# A minibinder against a Nocardia tail assembly chaperone

The target is a tail assembly chaperone from Nocardia, or possibly one domain of it.

Target sequence: MAAKKVAKPVSRWEALKREAKKNYSAPDPYVFDGANPPVEITAPDTLERSLALASMLDSRGGIAIRDMEPMILALVGRDAFPVVWDAIRDEPVDVAMALIDDINRHFDAVPDAGADDLPGGESAS

Starting binder: SELVEELKELIEELKKGKIKFGKEFIKEFWKKVDKLIEKGDVDGLEEVINYYYKAISNPENLKKFGRPPYRLLPQKFYLGLLEELEELRRR

Folding the sequences together gives this model.
Amino acid sequence: MAAKKVAKPVSRWEALKREAKKNYSAPDPYVFDGANPPVEITAPDTLERSLALASMLDSRGGIAIRDMEPMILALVGRDAFPVVWDAIRDEPVDVAMALIDDINRHFDAVPDAGADDLPGGESAS
Amino acid sequence: SELVEELKELIEELKKGKIKFGKEFIKEFWKKVDKLIEKGDVDGLEEVINYYYKAISNPENLKKFGRPPYRLLPQKFYLGLLEELEELRRR
Repeated sequence: MAAKKVAKPVSRWEALKREAKKNYSAPDPYVFDGANPPVEITAPDTLERSLALASMLDSRGGIAIRDMEPMILALVGRDAFPVVWDAIRDEPVDVAMALIDDINRHFDAVPDAGADDLPGGESAS
Repeated sequence: SELVEELKELIEELKKGKIKFGKEFIKEFWKKVDKLIEKGDVDGLEEVINYYYKAISNPENLKKFGRPPYRLLPQKFYLGLLEELEELRRR
């Protein structure tokens, strides 16, 4: 009798995903503590969010003012956006800009290779 | 020129994965490109653009640029650089 729990063959789709993601490690989420309870913001690394962000950035990494709301949506994701937006919509624009910069700084650090390592390249403190 | 060599070094650091194609790279790279433009250095800008194009044309290099949002931008940035070169040539 075969083993009671036989692992199913990995589908072609699952094998493709596994191979494509073999070197991917999701960064730690950014914790937005302007809400209670705090909201976690995942890295904007999915196809949908990354394409949305790339399409809105100009060649110098700037963004048109009209795209700021959809850019924040793509940056923080659908689940976090209502909470984040409620926290910033009545504040001066500089608050939104500071939050965007903080989130980008969090995710632009080198992937966590070890707890004691400095972030890669850009930031030695 | 010193600026051209500095820009090539930035591109080499991207290719080696020592820095990522992110907000800080974009800012530093364009800061130096803007200095070439300010000097009217058409040949220097063209040399940098050709060097950049060679780097982004290799898919193995793109894998080292970092997180997916910024890996999708290199060709858009190449077109922006070409636009700056054409504008500089018209002066």

All structures here are computed, and every gain or loss of binding reflects a model's judgment of the predicted interface, not a measurement.

## The helices facing the target's Ser59 loop

The first mutant changes Pro69 to Gly and Lys76 to His, and predicted binding is greatly reduced. In the starting binder, Pro69 rests against the target's Pro44, Ser50 and Leu53, while Lys76 hydrogen-bonds to the backbone of target Ala54, Ser55 and Leu57. Glycine offers no side chain to bury, and histidine lacks lysine's reach. Either could matter, but the mutant cannot be placed reliably on the target, so its contacts are unknown.

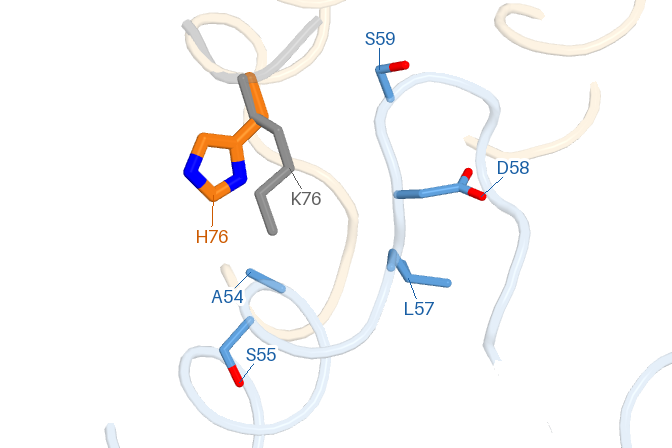
Lys76 to His, laid onto the earlier pose near target Ala54, Ser55 and Leu57, with the old side chain gray, the new one orange and target residues blue. These views use one predicted model apiece and draw its polar contacts as dashes; the description keeps to bonds found in a majority of the models.

Changing Ile26 to Lys and Trp30 to Tyr also gives a far poorer predicted binder. Both original residues lie in the binder's second helix and lean on target Arg60, and Trp30 hydrogen-bonds to the backbone of target Ser59. No dependable pose emerges. Plausibly, lysine brings an unwelcome positive charge toward Arg60, while tyrosine cannot put a hydrogen-bond donor where the indole does.

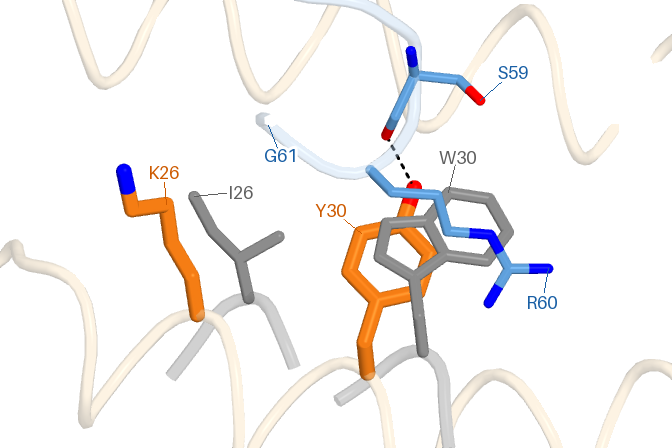
Trp30 to Tyr and Ile26 to Lys beside target Ser59, Arg60 and Gly61.

## The flanks at target Asp45 and Asp108

Arg67 to Thr, together with Tyr70 to Leu, is predicted to be deleterious. From a binder loop, Arg67 forms a salt bridge with target Asp45 and lies against target Phe107. Short, uncharged threonine only grazes the target's Ala43 and Phe107. Tyr70 has just faint contacts with target Leu57, Asn104 and Asp108, of which leucine keeps the last. The pose shifts, and the missing salt bridge is a likely contributor.

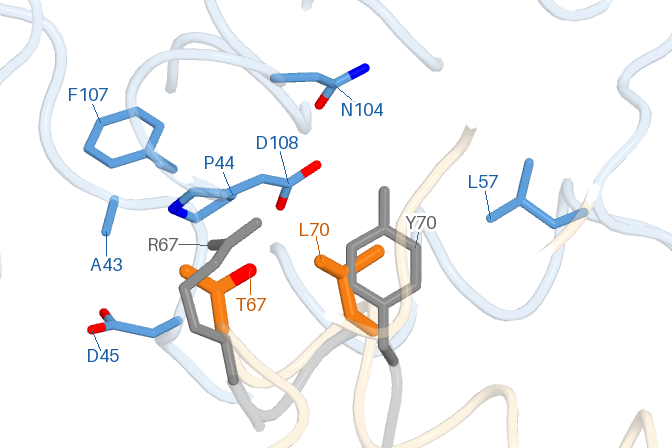
Arg67 to Thr and Tyr70 to Leu, with target Asp45, Asn104, Phe107 and Asp108.

When Trp30 to Tyr is paired with Tyr70 to Arg, predicted binding falls sharply. Again no trustworthy pose is found. Both mutants lacking Trp30 behave this way, which casts suspicion on the loss of its contacts with target Ser59 and Arg60 and says little about Arg70.

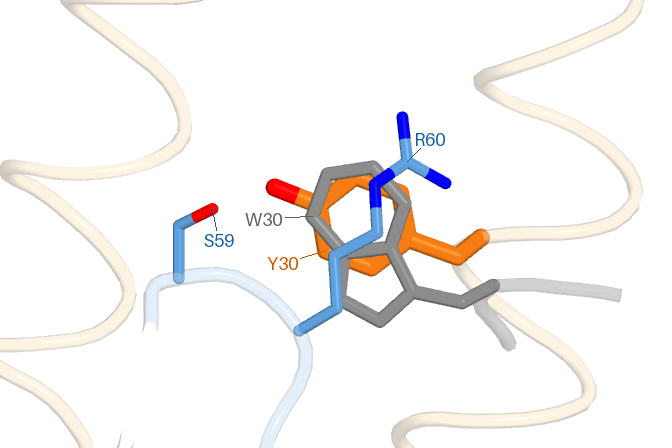
Trp30 to Tyr next to target Ser59 and Arg60.

The mutant with Lys18 to Asn and Pro68 to His is a poorer predicted binder. Neither residue at position 18 holds a lasting contact, and His68 meets target Asp45 as the proline does. Yet the binder moves, breaking the salt bridges from its Lys23 to target Asp101 and its Arg67 to target Asp45. Proline's rigidity at the start of the binder's fifth helix may help position its neighbors. The starting binder remains the working design.

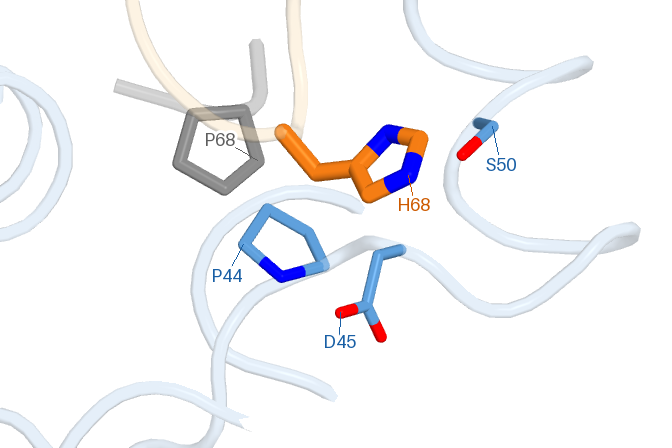
Pro68 to His near target Pro44, Asp45 and Ser50, with the old binder laid onto the new pose.

Combining Lys20 to Arg with Tyr70 to Arg is predicted to be beneficial. Lys20, in a loop, has no stable partner, whereas Arg20 lies along target Asp108 and Val110. Arg70 replaces tyrosine's glancing contacts with a hydrogen bond to target Asn104 and a salt bridge to target Asp108. Long, positively charged side chains appear to suit this acidic flank, although the gain cannot be divided between them. Both enter the working design, and the earlier setback with Arg70 now points more firmly to Tyr30.

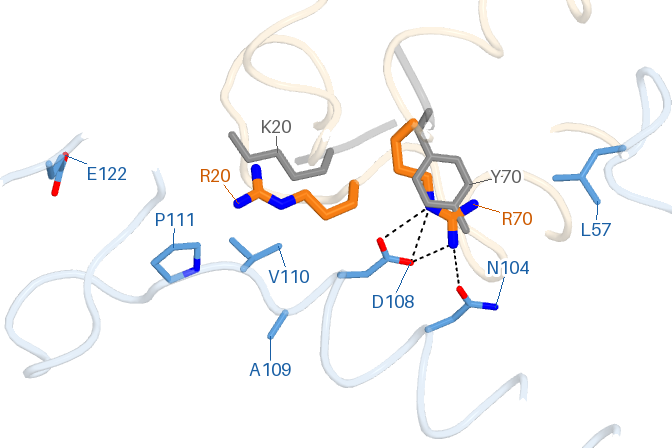
Lys20 to Arg and Tyr70 to Arg around target Asn104, Asp108 and Val110.

## The central patch and its margins

Predicted binding is essentially unchanged by Lys31 to Glu with Phe77 to Val. Position 31 stays clear of the target with either charge. Phe77 covers target Ser59 and Arg60, while the smaller valine merely brushes Ser59, suggesting that the ring contributes little. Neither change is kept.

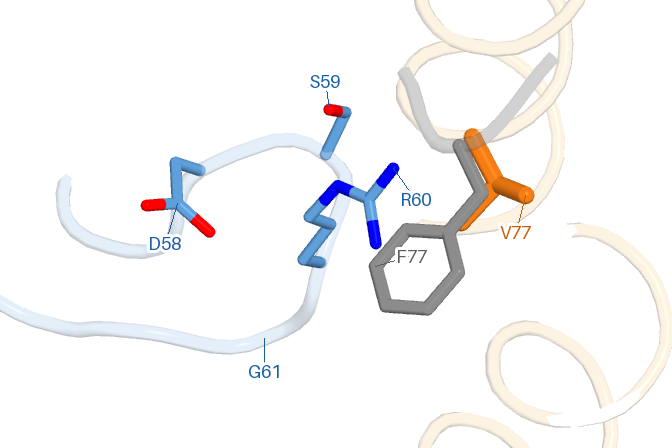
Phe77 to Val beside the target loop from Asp58 to Gly61.

Gly22 to Asn and Pro69 to Tyr together make a better predicted binder. Asn22, like the glycine, only skims target Asp108. Tyr69 retains proline's contacts with target Pro44, Ser50 and Leu53 and adds a hydrogen bond to target Asn104, while the binder's Arg70 gives up its own bond to that residue. A ring with a polar tip can cover nonpolar surface and still reach an amide, making tyrosine the likelier source of the gain. Both changes are carried forward.

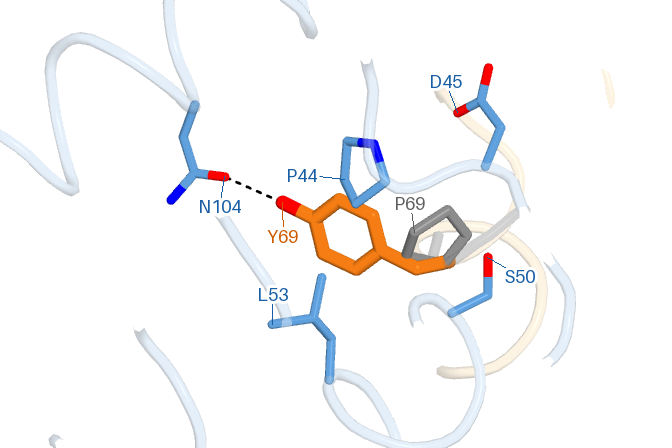
Pro69 to Tyr among target Pro44, Ser50, Leu53 and Asn104.

With Lys63 to Arg and Leu73 to Glu, predicted binding is strongly reduced. Position 63 engages nothing before or after. Leu73 sits on target Ala54 and Leu57, and glutamate keeps only the Leu57 contact. The pose shifts, taking the binder's Phe77 off target Ser59 and Arg60. The probable cost is that of pressing a carboxylate, which prefers water, against a hydrophobic patch.

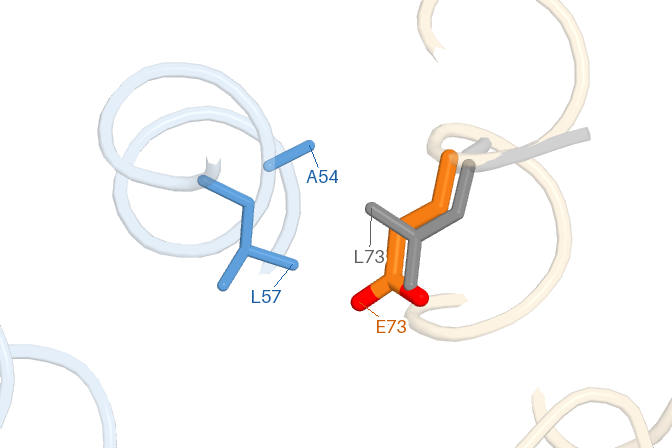
Leu73 to Glu facing target Ala54 and Leu57.

Predicted binding improves on changing Lys23 to Gln and Tyr52 to Phe. Residue 23 trades a salt bridge with target Asp101 for close contact with target Gly61, including a backbone hydrogen bond. The binder's Arg20 also gains a bond to the backbone of target Ala109, while its Phe77 leaves target Arg60. An exposed salt bridge can be worth less than a snug neutral bond, which may be the case here. Residue 52 lies away from the target, though an indirect effect is possible. The working design takes both changes.

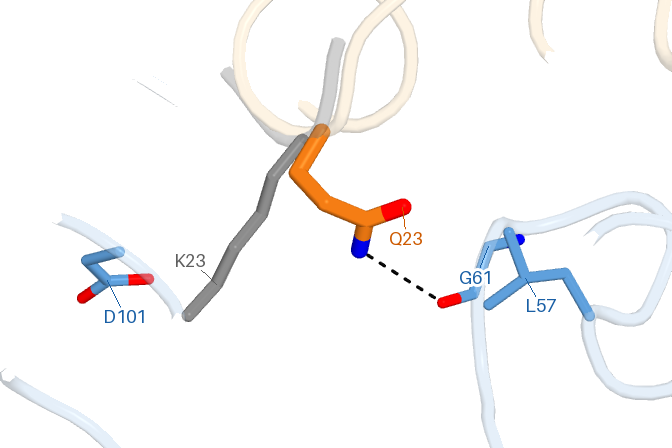
Lys23 to Gln, with target Leu57, Gly61 and Asp101.

## The rims at target Val110 and Ser59

Ile19 to Leu with Asn22 to Phe is predicted to be highly deleterious. Leucine loses isoleucine's slight touch on target Val110, and phenylalanine has no more hold on target Asp108 than asparagine. The larger difference lies between them: as the pose shifts, the binder's Arg20 loses its hydrogen bonds to the backbone of target Asp108 and Ala109. These loop positions may matter mainly for how they present the arginine.

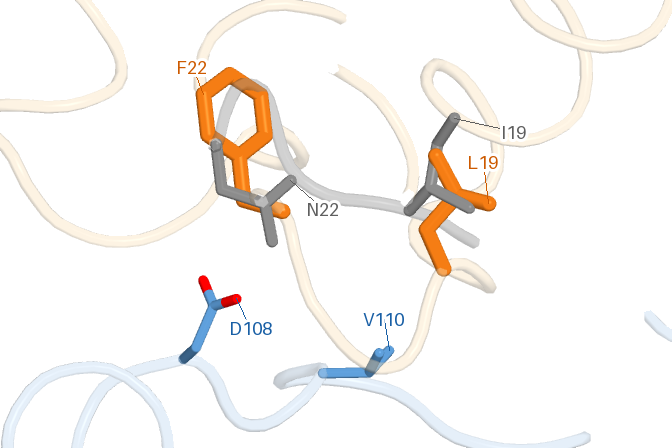
Asn22 to Phe and Ile19 to Leu near target Asp108 and Val110.

The mutant carrying Pro74 to Ala and Phe77 to Val is a better predicted binder. Position 74 makes no persistent contact with either residue. Val77 settles against target Ser59, which Phe77 by now only grazes, and the binder's Tyr69 extends to target Leu57. Meanwhile its Leu73 leaves target Ala54, and its Lys76 draws away from target Asp58 and Ser59. Removing a proline from within the helix may let it seat differently. Val77 was part of a neutral pair earlier, so the gain may depend on Ala74 or on the intervening changes. Both join the working design.

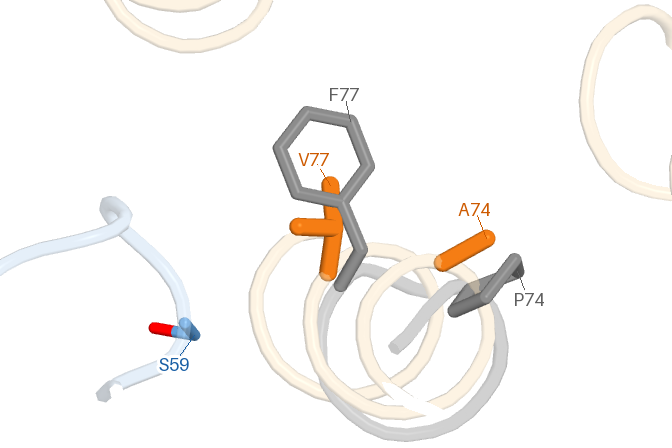
Phe77 to Val and Pro74 to Ala, with target Ser59.

## The turn into the binder's fifth helix

Reverting Arg20 to Lys and Tyr69 to Pro greatly reduces predicted binding. Lysine scarcely reaches target Asp108 and lacks arginine's backbone hydrogen bonds. Proline keeps target Ser50 and Leu53 but not Pro44, Leu57 or Asn104, and the pose moves. The result fits a role for both larger residues without separating them.

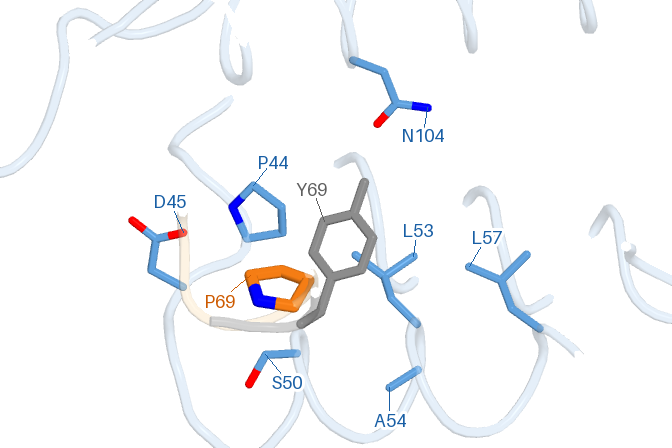
Tyr69 to Pro amid target Pro44, Ser50, Leu53, Leu57 and Asn104.

A much poorer predicted binder results from Arg67 to Tyr and Glu84 to Met. Tyrosine preserves arginine's contacts with target Pro27 and Phe107 but cannot form its salt bridge to target Asp45. Methionine likewise replaces a salt bridge to target Arg60 with a faint touch. Similar bulk seems a poor substitute for complementary charge in at least one of these places.

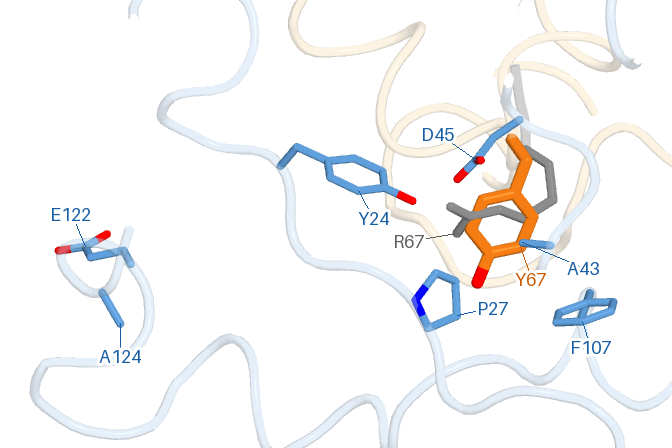
Arg67 to Tyr near target Pro27, Asp45 and Phe107.

Gly17 to Gln plus Pro68 to Ala is predicted to be strongly deleterious. Glutamine makes only marginal contact with target Val110 and Pro111, little more than glycine does. Alanine loosens proline's contact with target Asp45, and the binder's Arg20 no longer lies snugly on target Asp108. These modest differences do not fully explain the drop, though both changes replace residues with distinctive backbone preferences.

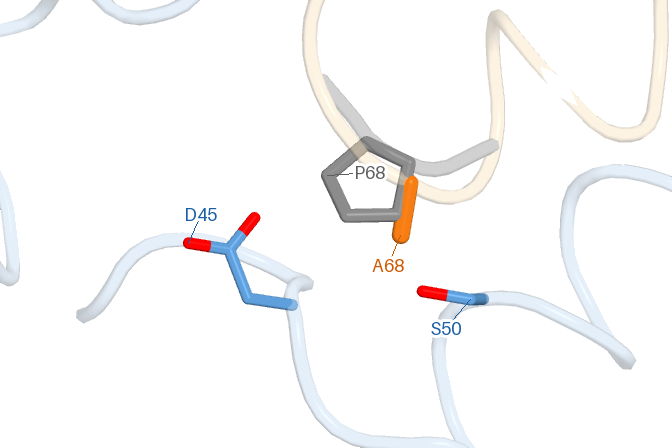
Pro68 to Ala beside target Asp45 and Ser50.

Predicted binding is also much reduced by Lys64 to Thr with Tyr69 to Ser. Position 64 stays out of the interface. Serine still meets target Ser50 and Leu53, but its hydroxyl sits too near the backbone to reach target Asn104, and contacts with target Pro44 and Leu57 vanish. The binder's Arg67 also loses its salt bridge to target Asp45. As with glycine and proline, a small residue at 69 probably leaves this site underfilled.

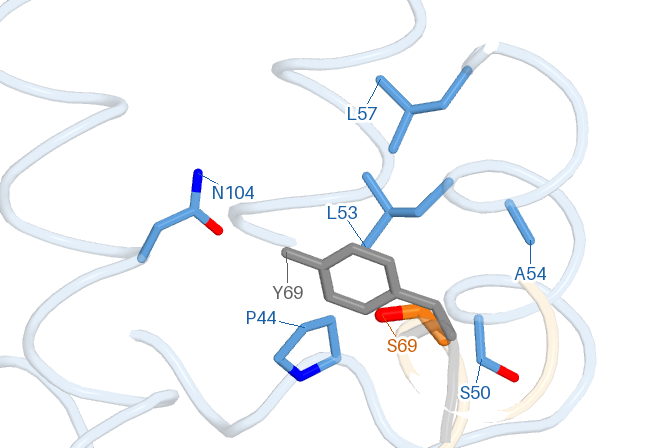
Tyr69 to Ser among target Pro44, Ser50, Leu53, Leu57 and Asn104.

## The assembled interface

The best design carries Arg20, Asn22, Gln23, Phe52, Tyr69, Arg70, Ala74 and Val77. It is a far better predicted binder than the start, and its interface is modelled with confidence.

Final sequence: SELVEELKELIEELKKGKIRFNQEFIKEFWKKVDKLIEKGDVDGLEEVINYFYKAISNPENLKKFGRPYRRLLAQKVYLGLLEELEELRRR

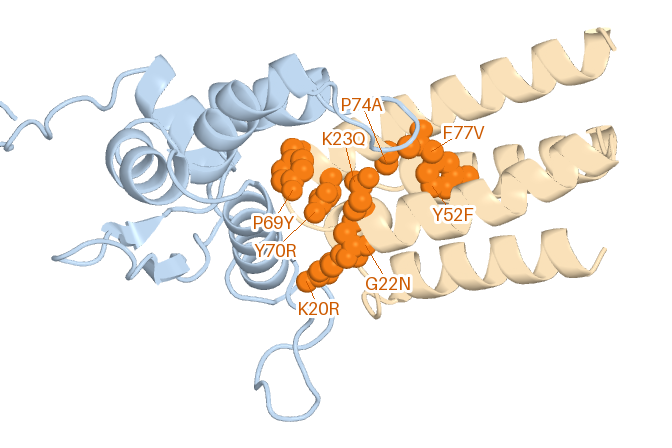
The final complex, with the target pale blue, the binder pale orange and side chains that differ from the start as orange spheres.

The predictions favor a nonpolar center framed by matched charges, though paired changes leave individual contributions uncertain. On the binder, Tyr69, Leu72 and Leu73 cover the target's surface from Ser50 to Leu57, with the tyrosine long enough to bond to target Asn104. Arginine suits binder position 67, opposite target Asp45, and positions 20 and 70, around target Asp108. Target Arg60 is met by the binder's acidic Asp34 and Glu84 and hydrophobic Ile26 and Trp30. The exposed backbone from target Ala54 to Gly61 takes hydrogen bonds from the binder's Lys76, Trp30 and Gln23, while a small valine suffices at binder position 77.

In the binder, the predictions argue against placing charge at 26 or 73, shrinking residue 69, replacing Trp30, Pro68 or Lys76, removing the charges at 67 and 84, and disturbing the loop that presents Arg20.